User: What is the target, and where does the binder sit?

Reply: It is an IPExxxVDY family protein from a Chitinophagaceae bacterium, possibly a single domain of it. The site is a helix and its neighboring loops. Everything here, structures and outcomes alike, is predicted by computation, with no assay behind it.

User: The target sequence is MPVTKFRLSPLRNTDSFFHDGKLMGITSRMKSYQLCWEINRILDFNFKMNHELEITLLKKEKKCFFPVYEYTEPLRFTIHYLYNNHYKGEFLLPELKHTDYLWMIKGDYYGGEELKYLIEAVKKIVRIQLVTILHFDDLKSKENLIL

The starting minibinder, 94 residues long, is NDREAIKEAIISFIEEVFEISDGSEGLSDETEYRIDQLNENIQDKLQSYLRQIDEGEDFDEEDLQDLEEEVKEYFEEVRDIFKFAREERRRRRR

Predicted structure:
Amino acid sequence: MPVTKFRLSPLRNTDSFFHDGKLMGITSRMKSYQLCWEINRILDFNFKMNHELEITLLKKEKKCFFPVYEYTEPLRFTIHYLYNNHYKGEFLLPELKHTDYLWMIKGDYYGGEELKYLIEAVKKIVRIQLVTILHFDDLKSKENLIL
Amino acid sequence: NDREAIKEAIISFIEEVFEISDGSEGLSDETEYRIDQLNENIQDKLQSYLRQIDEGEDFDEEDLQDLEEEVKEYFEEVRDIFKFAREERRRRRR
Repeated sequence: MPVTKFRLSPLRNTDSFFHDGKLMGITSRMKSYQLCWEINRILDFNFKMNHELEITLLKKEKKCFFPVYEYTEPLRFTIHYLYNNHYKGEFLLPELKHTDYLWMIKGDYYGGEELKYLIEAVKKIVRIQLVTILHFDDLKSKENLIL
Repeated sequence: NDREAIKEAIISFIEEVFEISDGSEGLSDETEYRIDQLNENIQDKLQSYLRQIDEGEDFDEEDLQDLEEEVKEYFEEVRDIFKFAREERRRRRR
């Protein structure tokens, strides 16, 4: 039996993680728990902080902590992640300095009209200034989003 | 015991939680972090109570007592955190 060499491929992990993903950017001055409360109320979602998913980056010898909220819809085969994009002047995705939160939707349910309705509902939250659809090909730092 | 009155009280309380978050801005990083952790924890509990009520589950006297105790403990923690922050500010300005 031939020995199959394990191939370390960050590119493979990147492609696998993002292939069923949709990403939105949210601009809002709300704290993360305030935003999650508003989203949970308007969509009947149950985003909760998952401390095991907190992303730690080392920037200029300083640890930066980017909390992640998680909500799973098992009947729709969908997982939602809400990331903080900044921590005390540093960014999870530095190319997006005007985006405060990143909302990753993993799965195929929110592919068309469902995504449109979700975005329209979120835009009704008065303290949200902007919701945009983001494209992974434009994001050089997207590997920071891999969980 | 009125489900709608309890819901209104919870929503009113979460608005105070958000006001406390606003009041922590500009304090030390440690103080702001402590407030954020406390607020995130209480928000999770409040959302669970609202979901319990919205789904038609019983909200009995024990649940009400638990909610009232959590609110009391929250404000005691907030008071302690701001007291320490105010004392640290005065020491630095002397």

How do they meet?

Reply: Binder helices 1 and 2 lie against target Tyr33 and Trp37, with polar contacts to target Lys31, Asn40, Arg41 and Asn46 around them.

User: The first design puts D44E, L50P and R51L in binder helix 2. Leu50 rests on target Trp37 and Arg41, Arg51 grazes target Asn46, and Asp44 has no steady partner. What happens?

Reply: Predicted affinity is lower, and the model cannot place the binder reliably. Proline may disrupt the helix, though the three effects cannot be separated.

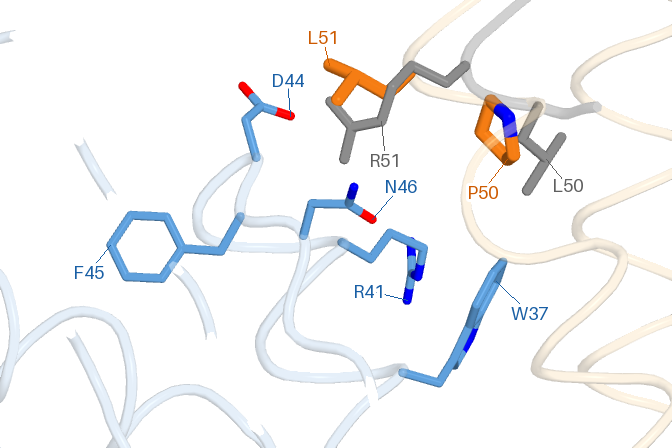
L50P and R51L near target Trp37, Arg41 and Asn46, with old side chains gray, new ones orange and target residues blue. Only one of the repeated predictions is pictured each time, with dashes for its possible hydrogen bonds; only those that persist from model to model count as bonds in the text.

User: What about I14W, in helix 1, where isoleucine packs against target Trp37?

Reply: The calculation disfavors it and finds no dependable pose. A second indole ring is probably too bulky here.

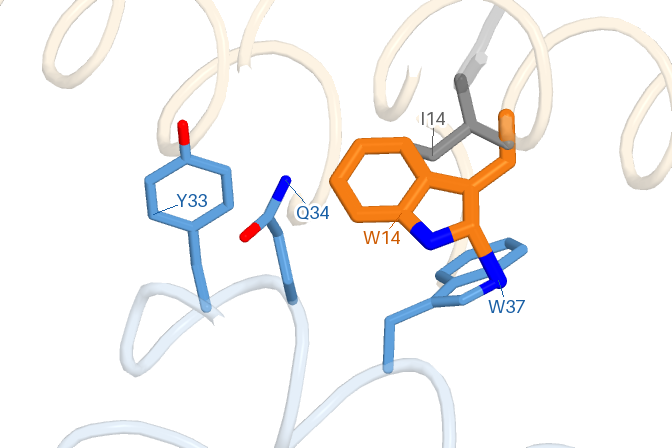
I14W with target Tyr33, Gln34 and Trp37.

User: And N1M with R51H? Asn1 is in a loop with no lasting contact, and Arg51 only brushes target Asn46.

Reply: Predicted affinity is much higher, making this the best design so far. Met1 remains unengaged, while His51 packs against target Asn46. Binder Asp44 gains a salt bridge and Ser48 a hydrogen bond, both to target Lys48. The compact histidine may let helix 2 settle closer, but neither mutation is tested alone.

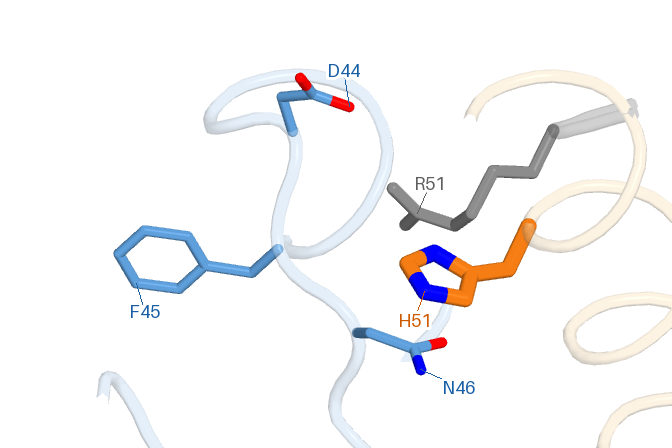
R51H with target Asp44, Phe45 and Asn46.

User: Building on that, what does S48A do to this helix 2 serine, hydrogen-bonded to target Lys48?

Reply: It is expected to reduce affinity sharply, and the pose becomes uncertain. Alanine has no hydroxyl, so the lysine likely needs a polar partner here.

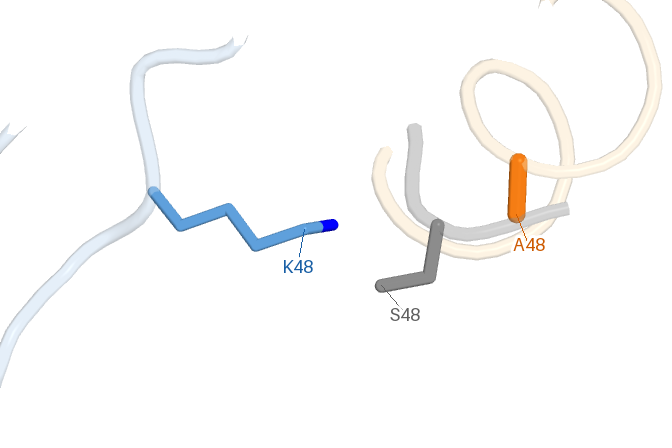
S48A with target Lys48.

User: Asp36, in helix 2, makes a salt bridge to target Lys31 and a hydrogen bond to target Tyr33. How does D36E fare?

Reply: It is predicted to be strongly deleterious. Glu36 keeps the hydrogen bond but loses the salt bridge, and bonds to target Tyr69 and Asn40 disappear elsewhere. The extra carbon seems to misplace the charge.

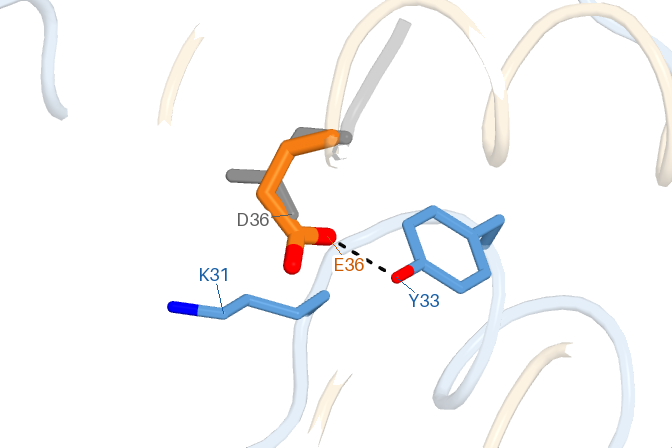
D36E with target Lys31 and Tyr33.

User: Take E40Y, Q47A and H51F, all in helix 2. Glu40 hydrogen-bonds to target Tyr69, Gln47 to target Asn40, Arg41 and Asn46, and His51 leans on that Asn46.

Reply: By the model, this design is far less likely to bind, and no clear pose emerges. Removing several polar contacts at once is a plausible cause.

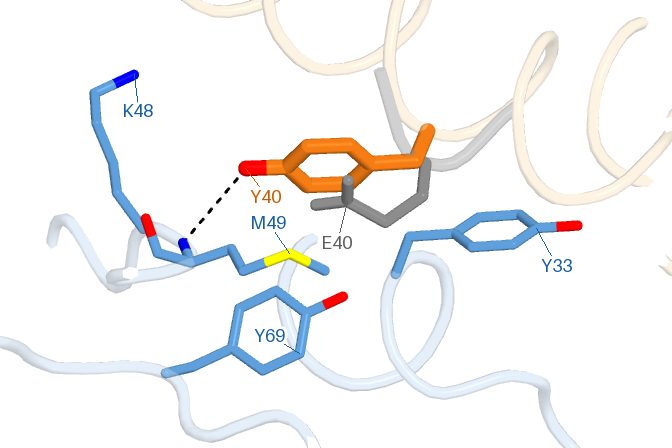
E40Y with target Tyr33, Lys48, Met49 and Tyr69.

User: What of I11D, at a helix 1 position without steady target contact?

Reply: It is expected to enhance affinity and joins the best design so far. Asp11 only skims target Trp37, but binder Ile10 now packs against that ring. A small shift of the helix may be responsible; the aspartate's own contacts explain little.

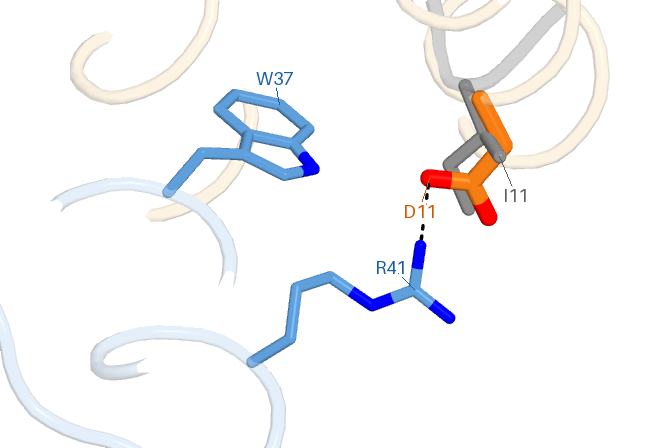
I11D with target Trp37 and Arg41.

User: The binder's own Tyr33, in helix 2, also lacks a stable contact. What does Y33E do?

Reply: Predicted affinity is much lower. Glu33 forms a salt bridge with target Lys88, while binder Gln47 slips off target Lys48. These contacts hardly account for so large a drop.

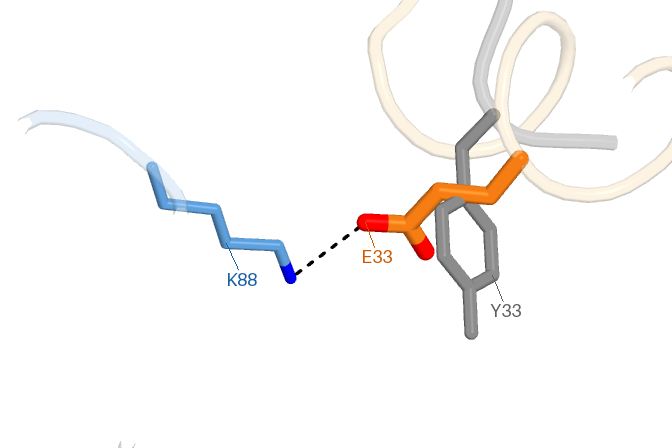
Y33E with target Lys88.

User: And S21G, where the helix 1 serine hydrogen-bonds to target Tyr33?

Reply: The calculation strongly disfavors it. Gly21 scarcely reaches target Lys31 and Tyr33, and binder Ile10, Glu40 and Asp44 lose packing contacts, although Asp22 gains a bond to target Gln34. Glycine removes the hydroxyl and probably loosens the helix.

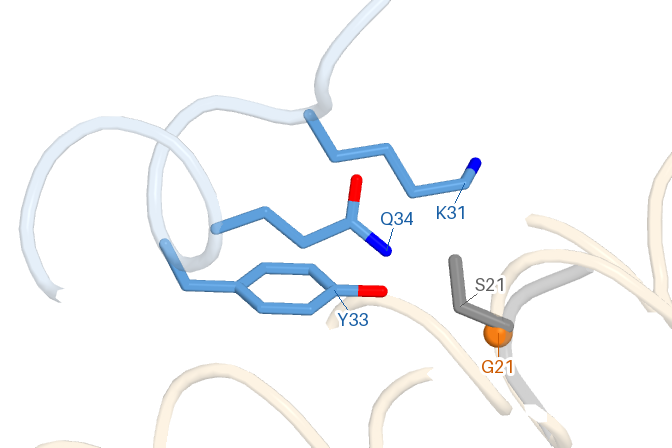
S21G with target Lys31, Tyr33 and Gln34.

User: How about L50A, at the helix 2 leucine lying on target Trp37?

Reply: It is predicted to be neutral, so Leu50 stays. Ala50 makes only faint contact with the ring, but binder Gln47 now packs there, perhaps compensating.

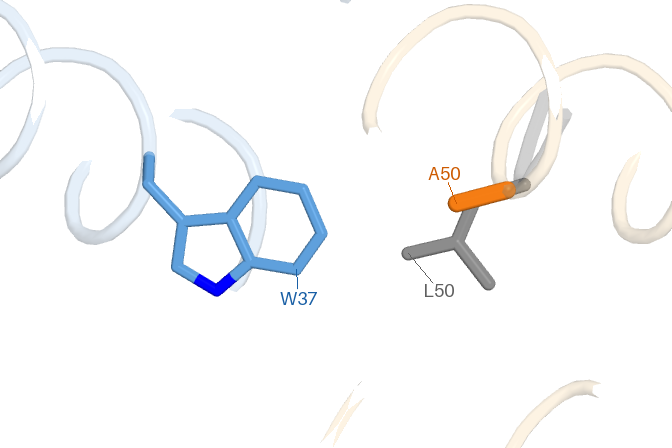
L50A with target Trp37.

User: Consider F18A, L46M and Q47Y. Phe18, in helix 1, covers target Tyr33, Gln34 and Trp37. In helix 2, Leu46 touches that Trp37 and Gln47 bonds to target Asn46.

Reply: Together they are expected to reduce affinity greatly, leaving no trustworthy pose. Losing the broad phenyl surface or crowding position 47 could each contribute.

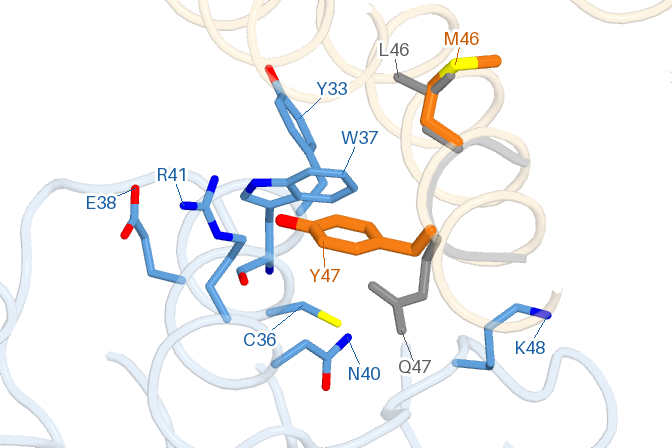
Q47Y and L46M laid onto the earlier design's pose, with target Trp37, Asn40, Arg41 and Lys48.

User: Back at binder Ile14, against target Trp37, what does I14N do?

Reply: The model makes it far less likely to bind. Asn14 still touches the ring, but binder Phe18 leaves target Tyr33, and Asp44 and Gln47 stop packing on target Lys48. With tryptophan also disfavored, this spot appears to want a medium-sized hydrophobic side chain.

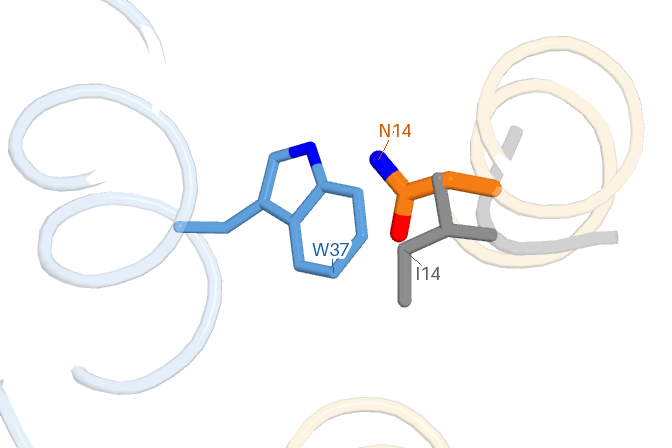
I14N with target Trp37.

User: What about N39A and Q43M in helix 2? Asn39 hydrogen-bonds to target Tyr33, and Gln43 packs against target Tyr33 and Trp37.

Reply: The pair is predicted to be deleterious. Both positions keep their packing, but the hydrogen bond goes, and binder Ile10 and Leu46 come off target Trp37 as Gln47 moves onto it. The fit around that ring may be poorer.

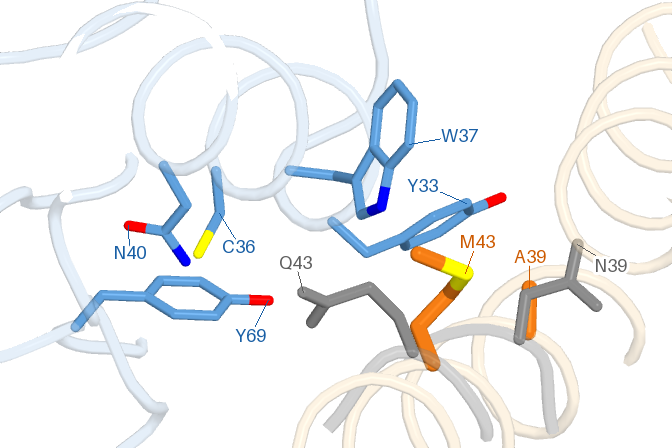
Q43M and N39A with target Tyr33, Trp37 and Asn40.

User: And D11P, D36E and S48A? Asp11 grazes target Trp37, Asp36 pairs with target Lys31, and Ser48 bonds to target Lys48.

Reply: Predicted affinity is far lower, with no settled pose. D36E and S48A are each strongly disfavored alone, and proline may also strain helix 1.

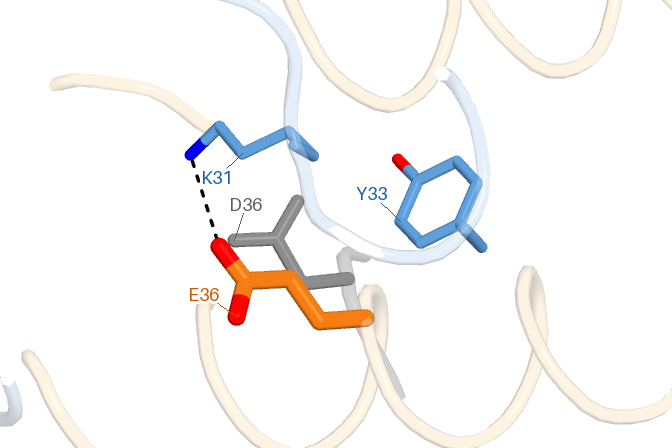
D36E with target Lys31 and Tyr33.

User: Now N39L, D44E and S48D, in helix 2. Asn39 bonds to target Tyr33, while Asp44 and Ser48 both engage target Lys48.

Reply: The calculation favors this combination, which becomes the best design so far. Leu39 packs against target Tyr33 without a hydrogen bond, and binder Val17 joins it. Asp48 takes over the salt bridge to target Lys48, which Glu44 barely reaches. Binder Phe18 trades target Tyr33 for Glu38, and Asp22 bonds to target Gln34. Hydrophobic cover for the tyrosine and a well-placed acid may both help, but no single mutation can take the credit.

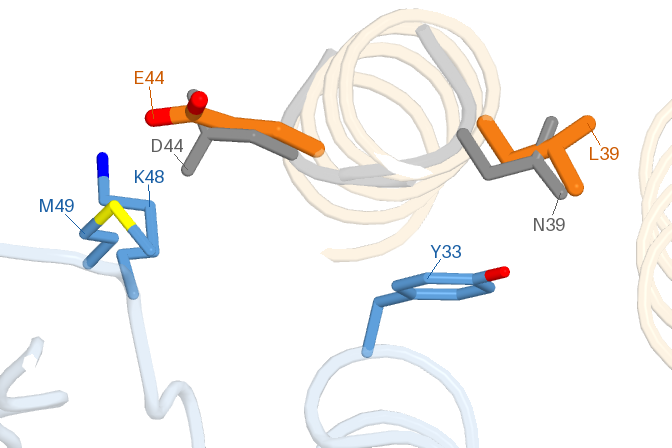
D44E and N39L with target Tyr33, Lys48 and Met49.

User: Gln47, in helix 2, now packs against target Trp37 and Asn40 and hydrogen-bonds to target Asn46 and the Phe45 backbone. What does Q47M do?

Reply: It is expected to reduce affinity. Met47 keeps the packing and adds target Arg41, but both hydrogen bonds vanish. The amide is probably what suits this polar loop.

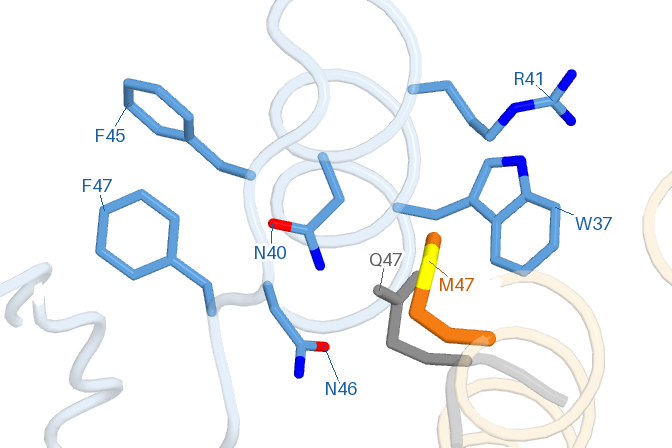
Q47M with target Trp37, Asn40, Arg41, Phe45 and Asn46.

User: And E25R, in a binder loop with no steady target contact?

Reply: Predicted affinity is essentially unchanged, so Glu25 remains. Arg25 bonds to the backbone of target Arg29 and lies against target Lys31, but repulsion from nearby target Arg127 may cancel the gain.

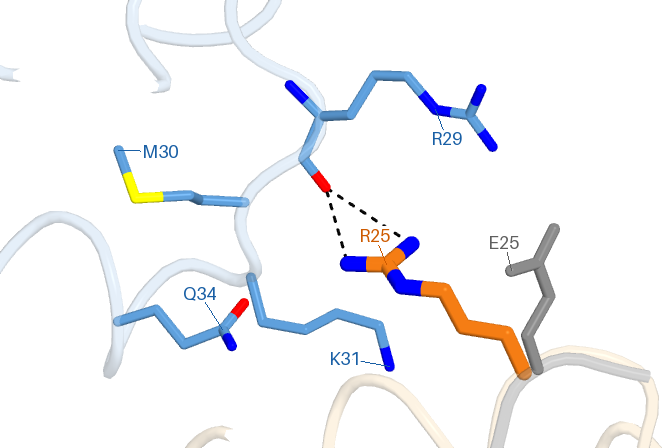
E25R with target Arg29, Met30, Lys31 and Gln34.

User: Which design is best overall?

Reply: The one carrying N1M, I11D, N39L, D44E, S48D and R51H. Its predicted affinity is much higher than at the start, and its interface is modelled with confidence.

Its sequence is MDREAIKEAIDSFIEEVFEISDGSEGLSDETEYRIDQLLENIQEKLQDYLHQIDEGEDFDEEDLQDLEEEVKEYFEEVRDIFKFAREERRRRRR

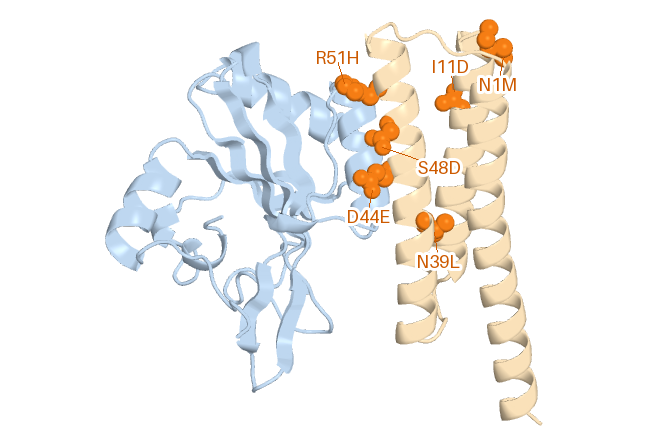
The whole final complex, with the target pale blue, the binder pale orange and side chains that differ from the start as orange spheres.

User: So what does this target want from a binder?

Reply: The predictions favor mostly hydrophobic cover for two aromatic rings. Binder Ile10, Ile14, Phe18, Leu46 and Leu50 surround target Trp37, Val17 and Leu39 meet target Tyr33, and Gln43 spans both. Position 14 prefers a medium-sized hydrophobic residue, while position 50 tolerates alanine.

Around that core, they favor precisely placed polar groups: binder Ser21 for target Tyr33, the short Asp36 for target Lys31, the Gln47 amide for target Asn46, and serine or aspartate at 48 for target Lys48. Asp11 is also favored, and His51 as part of a pair.

They argue against removing those polar groups, lengthening Asp36, putting a bulky or polar residue at 14, or replacing the binder's Tyr33 with glutamate. Helical prolines appear only in disfavored combinations, and a new salt bridge alone does not ensure higher predicted affinity.